Engineer: The target is a DUF7674 domain-containing protein from Weeksellaceae.

Target sequence: MMKVQMQTINQKIAVEYLKFFYPPLRNEITQLSVQDNFAGVIQATINYLKDLLQESKINIIAHHIKLMDWIYRNGNSYVRTVIENLFVRSFESFKKHAKIQHWKLLYQYMPVSFQIIYNEQQKQDQMYFGK

Starting binder: MEFTESELEALVKAIKALLALADSGSPESRRSAASLRRYLSEAMVRGPENIVESAKEHARRKGYERALKVIEEALR

Folding the sequences together gives this model.
Amino acid sequence: MMKVQMQTINQKIAVEYLKFFYPPLRNEITQLSVQDNFAGVIQATINYLKDLLQESKINIIAHHIKLMDWIYRNGNSYVRTVIENLFVRSFESFKKHAKIQHWKLLYQYMPVSFQIIYNEQQKQDQMYFGK
Amino acid sequence: MEFTESELEALVKAIKALLALADSGSPESRRSAASLRRYLSEAMVRGPENIVESAKEHARRKGYERALKVIEEALR
């Protein structure tokens, strides 16, 4: 009872970080945040990274994945859940649409925490859908 | 690897100040805010110890006087 709970990143703080590190998305993130749509904010970041994939900007994508991991590691349960279920889940789409050498680089640059989550999601999908 | 509550609060304050600086509209303010964004993003990936103090020293070394001032005022 004497311990003070350390403050963690809630969705409002995460939005400030995302506006700063995703400047082309600032207006879209602001509008979605006003609507209390944090899942929509995360989806907007995913869409932006998919656009970068089409431009083959792999190092920039990998850097943004590491910044999202920073939010994840310091986030509350809601922020972490949205990142796992949308952002990390989206790596399946990156794998399907990337050239094999680009996916290999993204996976190698991916934080270990996200690799673990991604692999567990793929394992669960395999077991559930008969693969 | 852990970020203290104090360090997180300082980083959020600095980020908000730099967002406001970029909105001030001057080309110099936008350039310095963008440079500090790149610096902060790299520093966050490497490790966060004294990240805001390191960003202030970077701004000082580069001569980003207005950016340094808005960060210092935000941390007051």
């Amino acid at each position: 009872m004497m311990k003070v709970q350390m403050q963690t990143i809630n969705q409002k703080i995460a939005v400030e970080y995302l506006k700063f590190f995703y400047p082309p998305l600032r207006n879209e993130i602001t509008q979605l945040s006003v609507q209390d749509n944090f899942a929509g904010v995360i989806q907007a970041t995913i869409n932006y990274l998919k656009d970068l994939l089409q431009e083959s900007k792999i190092n920039i994508i990998a850097h943004h994945i590491k910044l999202m991991d920073w939010i994840y590691r310091n986030g509350n349960s809601y922020v972490r859940t949205v990142i796992e279920n949308l952002f990390v889940r989206s790596f399946e789409s990156f794998k399907k649409h990337a050239k094999i050498q680009h996916w290999k680089l993204l996976y190698q640059y991916m934080p270990v925490s996200f690799q673990i989550i991604y692999n567990e999601q793929q394992k669960q999908d395999q077991m559930y859908f008969g693969k | 690897m852990e970020f203290t509550e104090s360090e997180l609060e300082a980083l959020v304050k600095a980020i908000k100040a730099l967002l406001a600086l970029a909105d001030s509209g001057s080309p110099e303010s936008r350039r310095s805010a963008a440079s500090l964004r790149r610096y902060l993003s790299e520093a966050m990936v490497r490790g966060p110890e004294n990240i805001v103090e390191s960003a202030k020293e970077h701004a000082r070394r580069k001569g980003y006087e207005r950016a340094l001032k808005v960060i210092e005022e935000a941390l007051r």

Analyst: All structures and effects discussed here come from computation, not experiment.

Engineer: What happens with aspartate in place of the binder's Ser29 and Gly47, and glutamate in place of Pro48?

Analyst: Computed binding goes down sharply. None of the original residues holds a steady target contact, and the variant has no reliable pose, so contacts don't explain it. Losing glycine and proline may disturb the loop after helix 2.

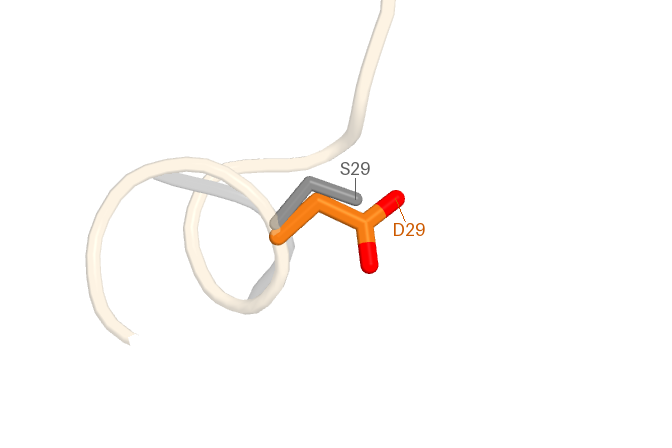
Aspartate in place of Ser29 is overlaid on the parent pose, old side chain gray and new orange, with target residues, otherwise blue, too distant to draw. The close-ups each come from a single predicted structure, whose polar contacts are dashed; the discussion ignores those that don't recur across predictions.

Engineer: What about leucine in place of Phe3, glutamate in place of Asp23 and lysine in place of Val45?

Analyst: That is computed to be strongly unfavorable, with no dependable placement. In the parent sequence, Phe3 rests against target Trp70, Asp23 pairs with target Arg26, and Val45 meets target His63 and Lys66. Putting a lysine beside Lys66 could cause repulsion.

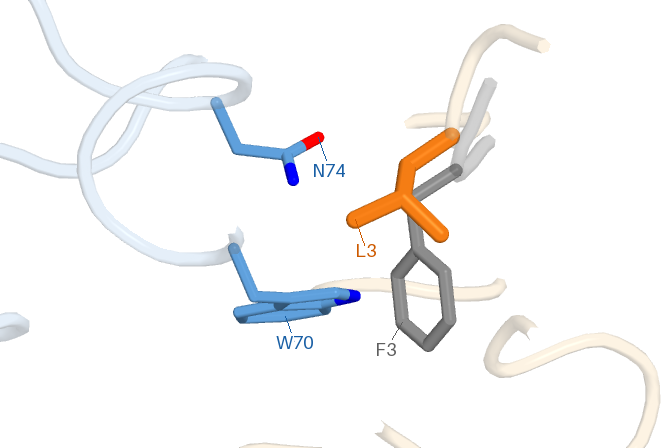
Leucine in place of Phe3 is overlaid on the parent pose beside target Trp70 and Asn74.

Engineer: And threonine in place of Leu8, alanine in place of Ser41 and isoleucine in place of Val45?

Analyst: Computed binding goes up, and this becomes the parent sequence. On helix 1, binder position 8 trades target Ile9 and Trp70 for Ile13 and the target's own Thr8, with which it forms a hydrogen bond. On helix 2, Ala41 gives up a hydrogen bond to target His63 but keeps Phe21 and Leu67, while Ile45 adds contact with that leucine. A new polar anchor and fuller nonpolar packing may both contribute.

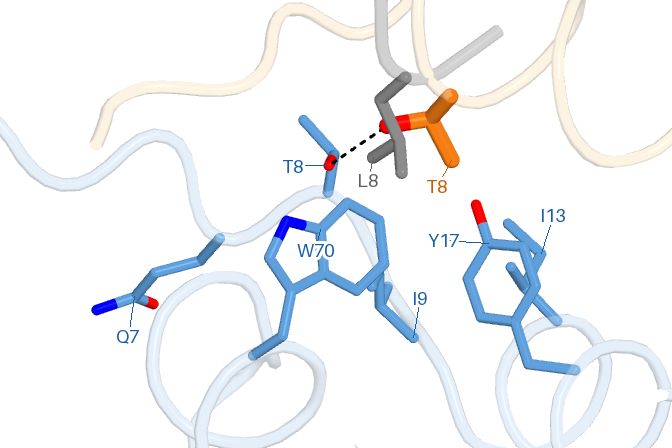
Threonine in place of Leu8 appears with target Thr8, Ile9, Ile13 and Trp70.

Engineer: How about lysine in place of Ile15 and valine in place of Leu18?

Analyst: Computed binding goes far down, and no convincing pose emerges. Both original helix 1 residues touch target Phe20, and Ile15 also meets target Tyr17. Burying a charge against those rings is probably costly.

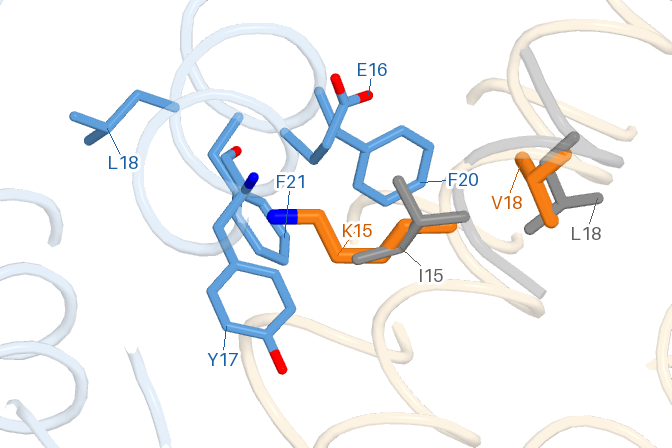
Lysine in place of Ile15 and valine in place of Leu18 are overlaid on the parent pose near target Tyr17 and Phe20.

Engineer: What of valine in place of Ile15, with aspartate in place of Ser35?

Analyst: The pair is computed to be favorable and is carried forward. Val15 keeps target Tyr17 and Phe20, while position 35 has no lasting contact before or after. Binder Leu19 gains target Lys19, and binder Arg37 loses a hydrogen bond to the Phe20 backbone. A smaller nonpolar residue seems sufficient at 15, but the contacts don't clearly explain the gain.

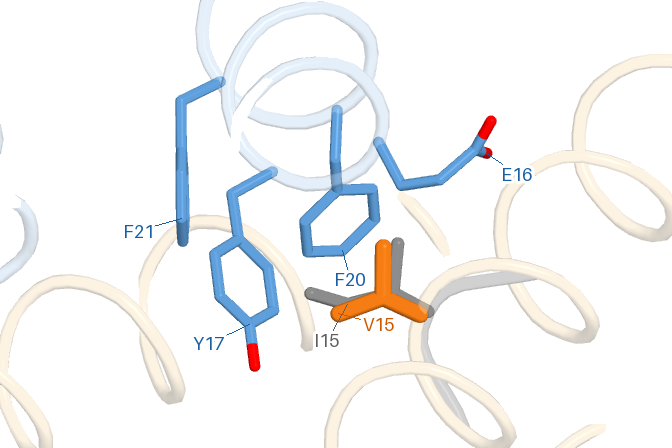
Valine in place of Ile15 is shown with target Glu16, Tyr17, Phe20 and Phe21.

Engineer: Methionine in place of Phe3, phenylalanine in place of Leu18 and asparagine in place of Asp23?

Analyst: These are computed to be very unfavorable, leaving the pose uncertain. Neutral asparagine cannot keep the salt bridge to target Arg26, methionine removes a ring from beside target Trp70, and phenylalanine may crowd target Phe20. Any of them could be responsible.

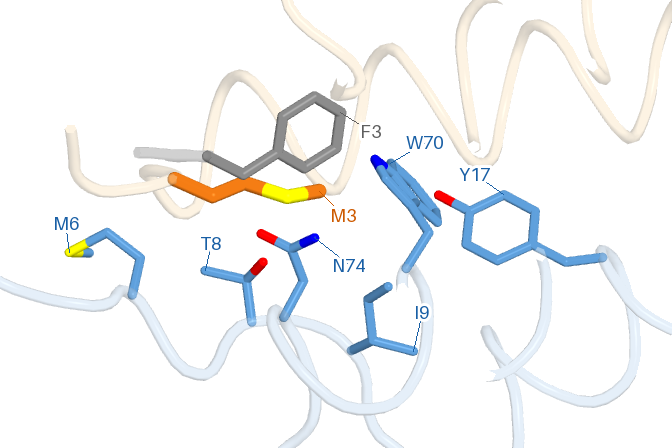
Methionine in place of Phe3 is overlaid on the parent pose near target Met6, Trp70 and Asn74.

Engineer: Glutamine in place of Glu5, glutamate in place of Ser6 and valine in place of Ala33?

Analyst: Computed binding goes up, so all three join the parent sequence. Before and after, position 5 only grazes target Thr8, position 33 grazes target Phe20, and position 6 has no stable contact. The benefit may be indirect: the binder's Thr8 backbone gains a hydrogen bond to target Tyr17, and binder Arg37 regains its bond to the Phe20 backbone, although binder Leu19 leaves Phe20.

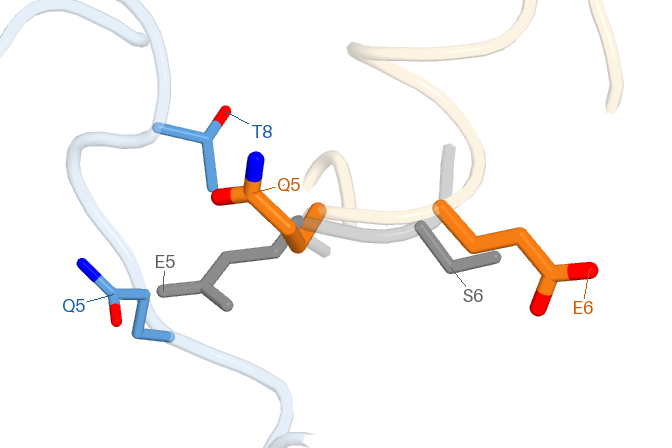
Glutamine in place of Glu5 and glutamate in place of Ser6 appear with target Gln5 and Thr8.

Engineer: What follows from leucine in place of Glu2, arginine in place of Thr8 and tryptophan in place of Leu19?

Analyst: Computed binding goes down steeply. Arg8 touches only target Gln7, losing threonine's hydrogen bonds. Leu2 adds target Asn74, and Trp19 trades target Lys19 for Phe20 and Pro23. These contacts apparently cannot offset the lost bonds and a looser hold on target Trp70.

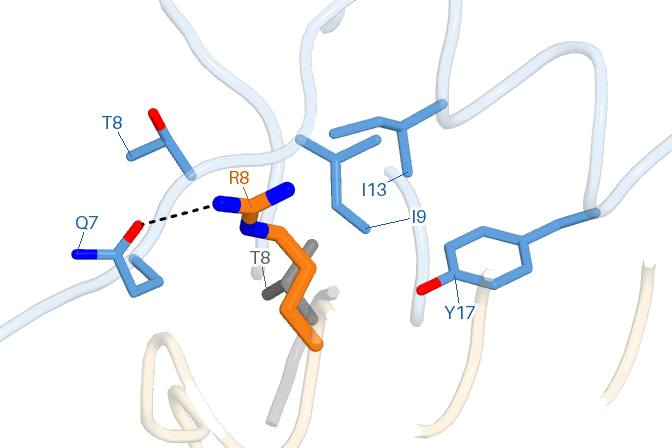
Arginine in place of binder Thr8 is drawn with target Gln7, Thr8, Ile13 and Tyr17.

Engineer: And lysine in place of both Leu18 and Leu19?

Analyst: The variant is computed to be highly unfavorable and cannot be placed reliably. Binder Leu18 lies against target Phe20, and Leu19 against target Lys19 and Arg26. The substitutions probably sacrifice nonpolar packing while bringing like charges together.

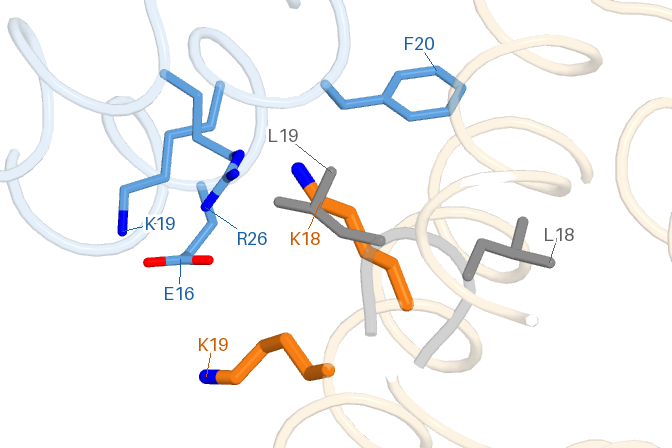
Lysines in place of binder Leu18 and Leu19 appear with target Glu16, Lys19, Phe20 and Arg26.

Engineer: How does serine in place of Met44 fare with valine in place of Ile45?

Analyst: Computed binding goes down heavily, with no trustworthy pose. Met44 spans target Phe21, Leu67 and Trp70, and Ile45 meets target Lys66 and Leu67. The starting binder docks with valine at 45, so the likelier cause is serine, which is short and polar for that hydrophobic patch.

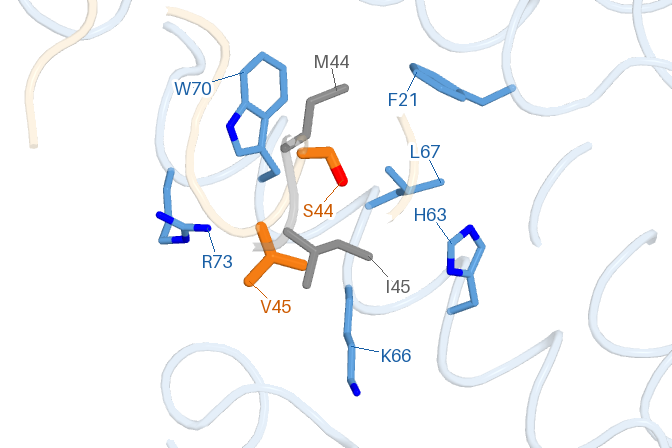
Serine in place of Met44 and valine in place of Ile45 are overlaid on the parent pose near target Phe21, Lys66, Leu67 and Trp70.

Engineer: Valine in place of Ala41 and lysine in place of Ile45?

Analyst: Together they are computed to be strongly unfavorable. Val41 keeps target Phe21 but loses Leu67, and Lys45 leaves target Lys66 and Leu67, merely brushing His63. Branching at 41 and charge at 45 may push helix 2 away.

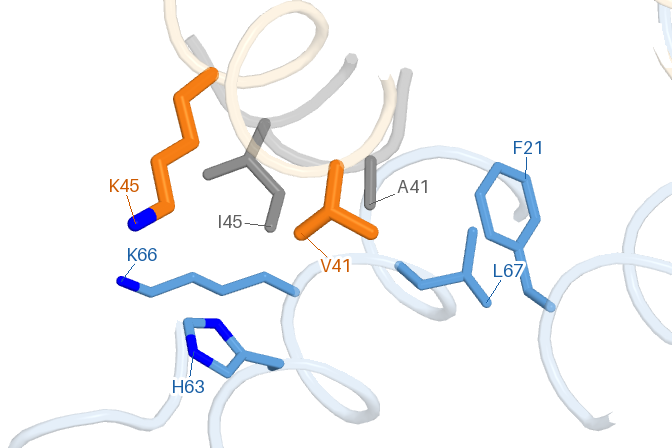
Valine in place of Ala41 and lysine in place of Ile45 appear with target Phe21, His63, Lys66 and Leu67.

Engineer: What about serine in place of Glu2, leucine in place of Arg37 and glutamine in place of Met44?

Analyst: Computed binding goes far down, and the binder sits differently. Position 2 moves from target Met6 to Tyr109. Leu37 retains target Phe20 but loses Phe21, Pro23 and arginine's hydrogen bond. Gln44 leaves the hydrophobic patch to hydrogen-bond with target His63 and the Phe20 backbone, seemingly a poor exchange for the lost packing.

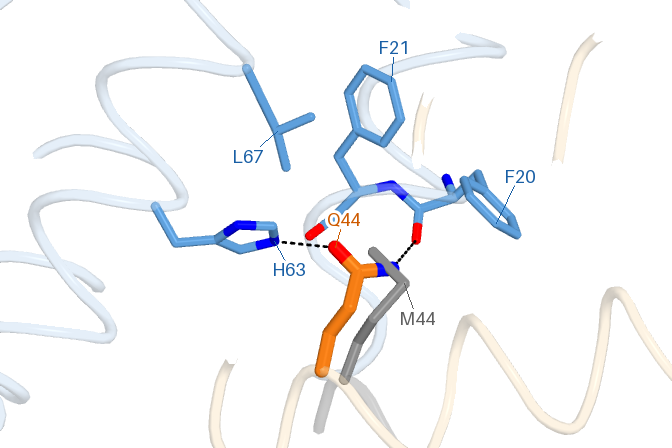
Glutamine in place of Met44 appears with target Phe20, Phe21, His63 and Leu67, with the parent overlaid on the new pose.

Engineer: Leucine in place of Thr8, valine in place of Tyr39 and serine in place of Ala41?

Analyst: That is computed to be unfavorable. Leu8 reaches target Gln7 and Trp70 but lacks threonine's hydrogen bonds, Ser41 recovers its bond to target His63, and position 39 stays off the interface. Restoring two starting residues this way suggests that Thr8, Ala41 or both help, though the third substitution clouds the comparison.

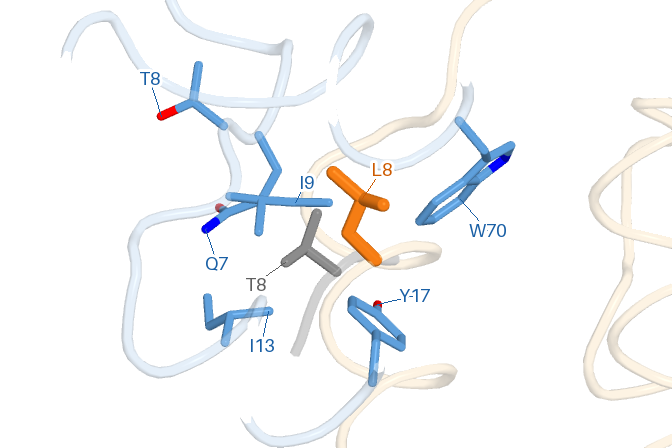
Leucine in place of binder Thr8 is shown with target Gln7, Thr8, Tyr17 and Trp70.

Engineer: And tryptophan in place of Glu2, phenylalanine in place of Thr8 and aspartate in place of Leu19?

Analyst: Computed binding goes down sharply, and the pose shifts. Trp2 keeps target Met6, and Asp19 forms a salt bridge with target Arg26. Phe8 touches target Gln7, Ile9 and Ile13 without hydrogen bonding. Added bulk may displace the binder, since its Val12, Met44 and Ile51 all lose packing.

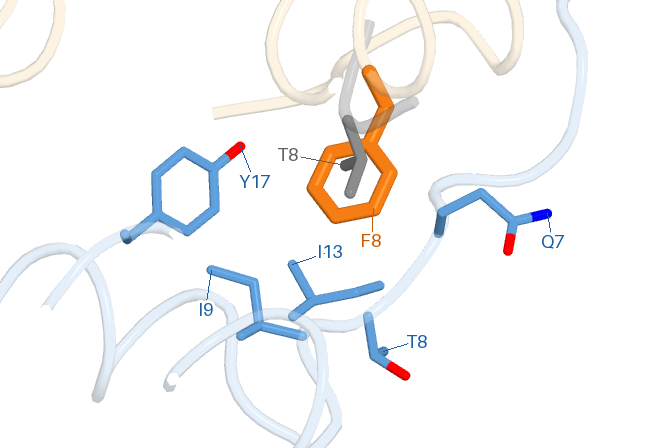
Phenylalanine in place of binder Thr8 is drawn with target Gln7, Ile9 and Ile13.

Engineer: What does phenylalanine in place of both Val12 and Leu40 do?

Analyst: It is computed to be very unfavorable. Position 12 loses target Tyr17, position 40 loses target Phe21, and binder Thr8 separates from target Thr8 and Ile13. The rings seem too large to fit as the aliphatic side chains do.

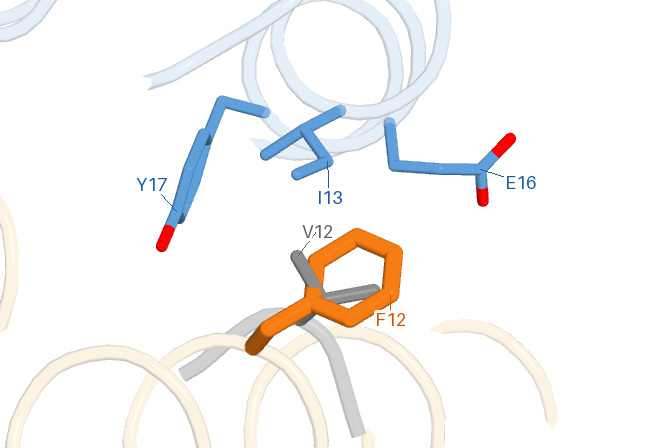
Phenylalanine in place of Val12 appears with target Ile13, Glu16 and Tyr17.

Engineer: Glutamine in place of Leu11, serine in place of Val12 and aspartate in place of Ala41?

Analyst: Computed binding goes down greatly. Gln11 loses target Trp70, Ser12 loses target Glu16 and Tyr17, and Asp41 loses target Leu67. Polar groups probably gain too little on this largely nonpolar surface to repay shedding their water.

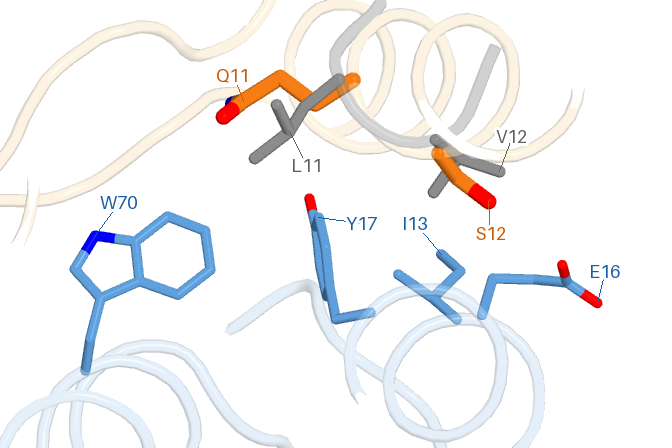
Serine in place of Val12 and glutamine in place of Leu11 appear with target Ile13, Glu16, Tyr17 and Trp70.

Engineer: How about isoleucine in place of Val12 with serine in place of Met44?

Analyst: This variant is computed to be highly unfavorable. Ile12 keeps valine's partners, whereas Ser44 loses target Phe21 and only skims Tyr17, Leu67 and Trp70. That again points toward a need for methionine's nonpolar reach, without isolating it.

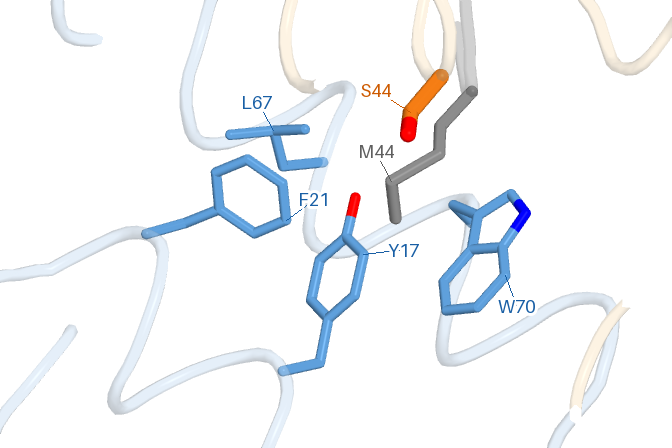
Serine in place of Met44 is shown with target Tyr17, Phe21, Leu67 and Trp70.

Engineer: Phenylalanine in place of Val15, leucine in place of Arg37 and histidine in place of Ala41?

Analyst: Computed binding goes far down, with no credible pose. Leucine cannot supply arginine's hydrogen bond to the target's Phe20 backbone, and the larger residues at 15 and 41 may crowd target Tyr17 and Phe21.

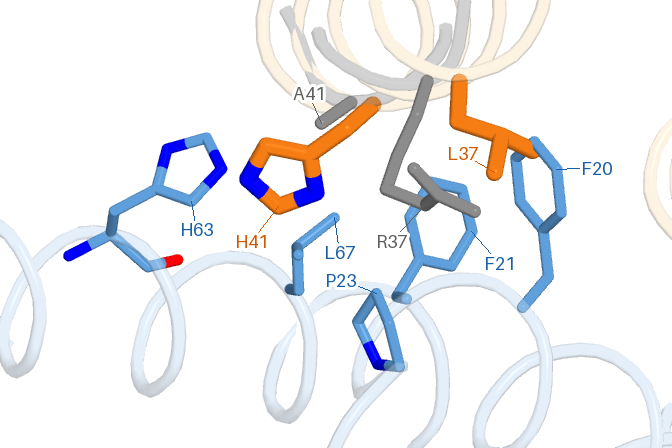
Histidine in place of Ala41 and leucine in place of Arg37 are overlaid on the parent pose near target Phe20, Phe21, Pro23 and Leu67.

Engineer: Which design comes out best?

Analyst: The one carrying Gln5, Glu6, Thr8, Val15, Val33, Asp35, Ala41 and Ile45, whose computed binding is far above that of the starting binder.

Its sequence: MEFTQEETEALVKAVKALLALADSGSPESRRSVADLRRYLAEAMIRGPENIVESAKEHARRKGYERALKVIEEALR

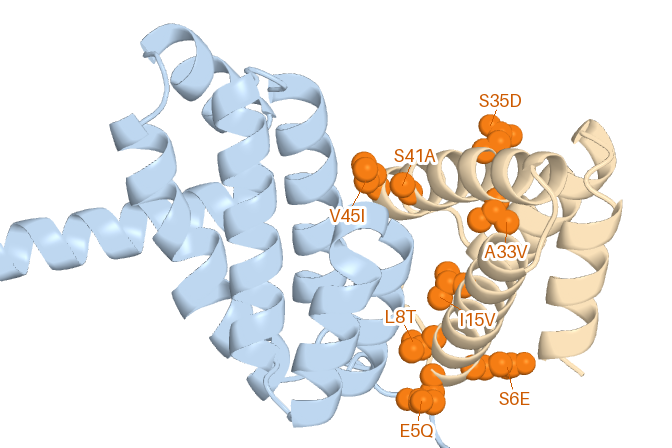
The final complex shows the target in pale blue and the binder in pale orange, with side chains that differ from the start as orange spheres.

Engineer: What does this target want from a binder?

Analyst: The predictions favor a closely fitted nonpolar face against target Tyr17, Phe20, Phe21, Leu67 and Trp70. On the binder, that means Phe3, leucines at 11, 18 and 40, compact valines at 12 and 15, a small residue at 41, a long hydrophobic one at 44, and isoleucines at 45 and 51. Around that face, they favor Thr8 hydrogen-bonding to target Thr8 and Tyr17, Arg37 reaching the target's Phe20 backbone, and Leu19 and Asp23 meeting target Arg26.

They disfavor polar or charged residues within the nonpolar face, bulky ones at 8, 12, 15 or 41, and lysines facing target Lys19, Arg26 or Lys66. Because the substitutions come in groups, each single-position preference remains an inference.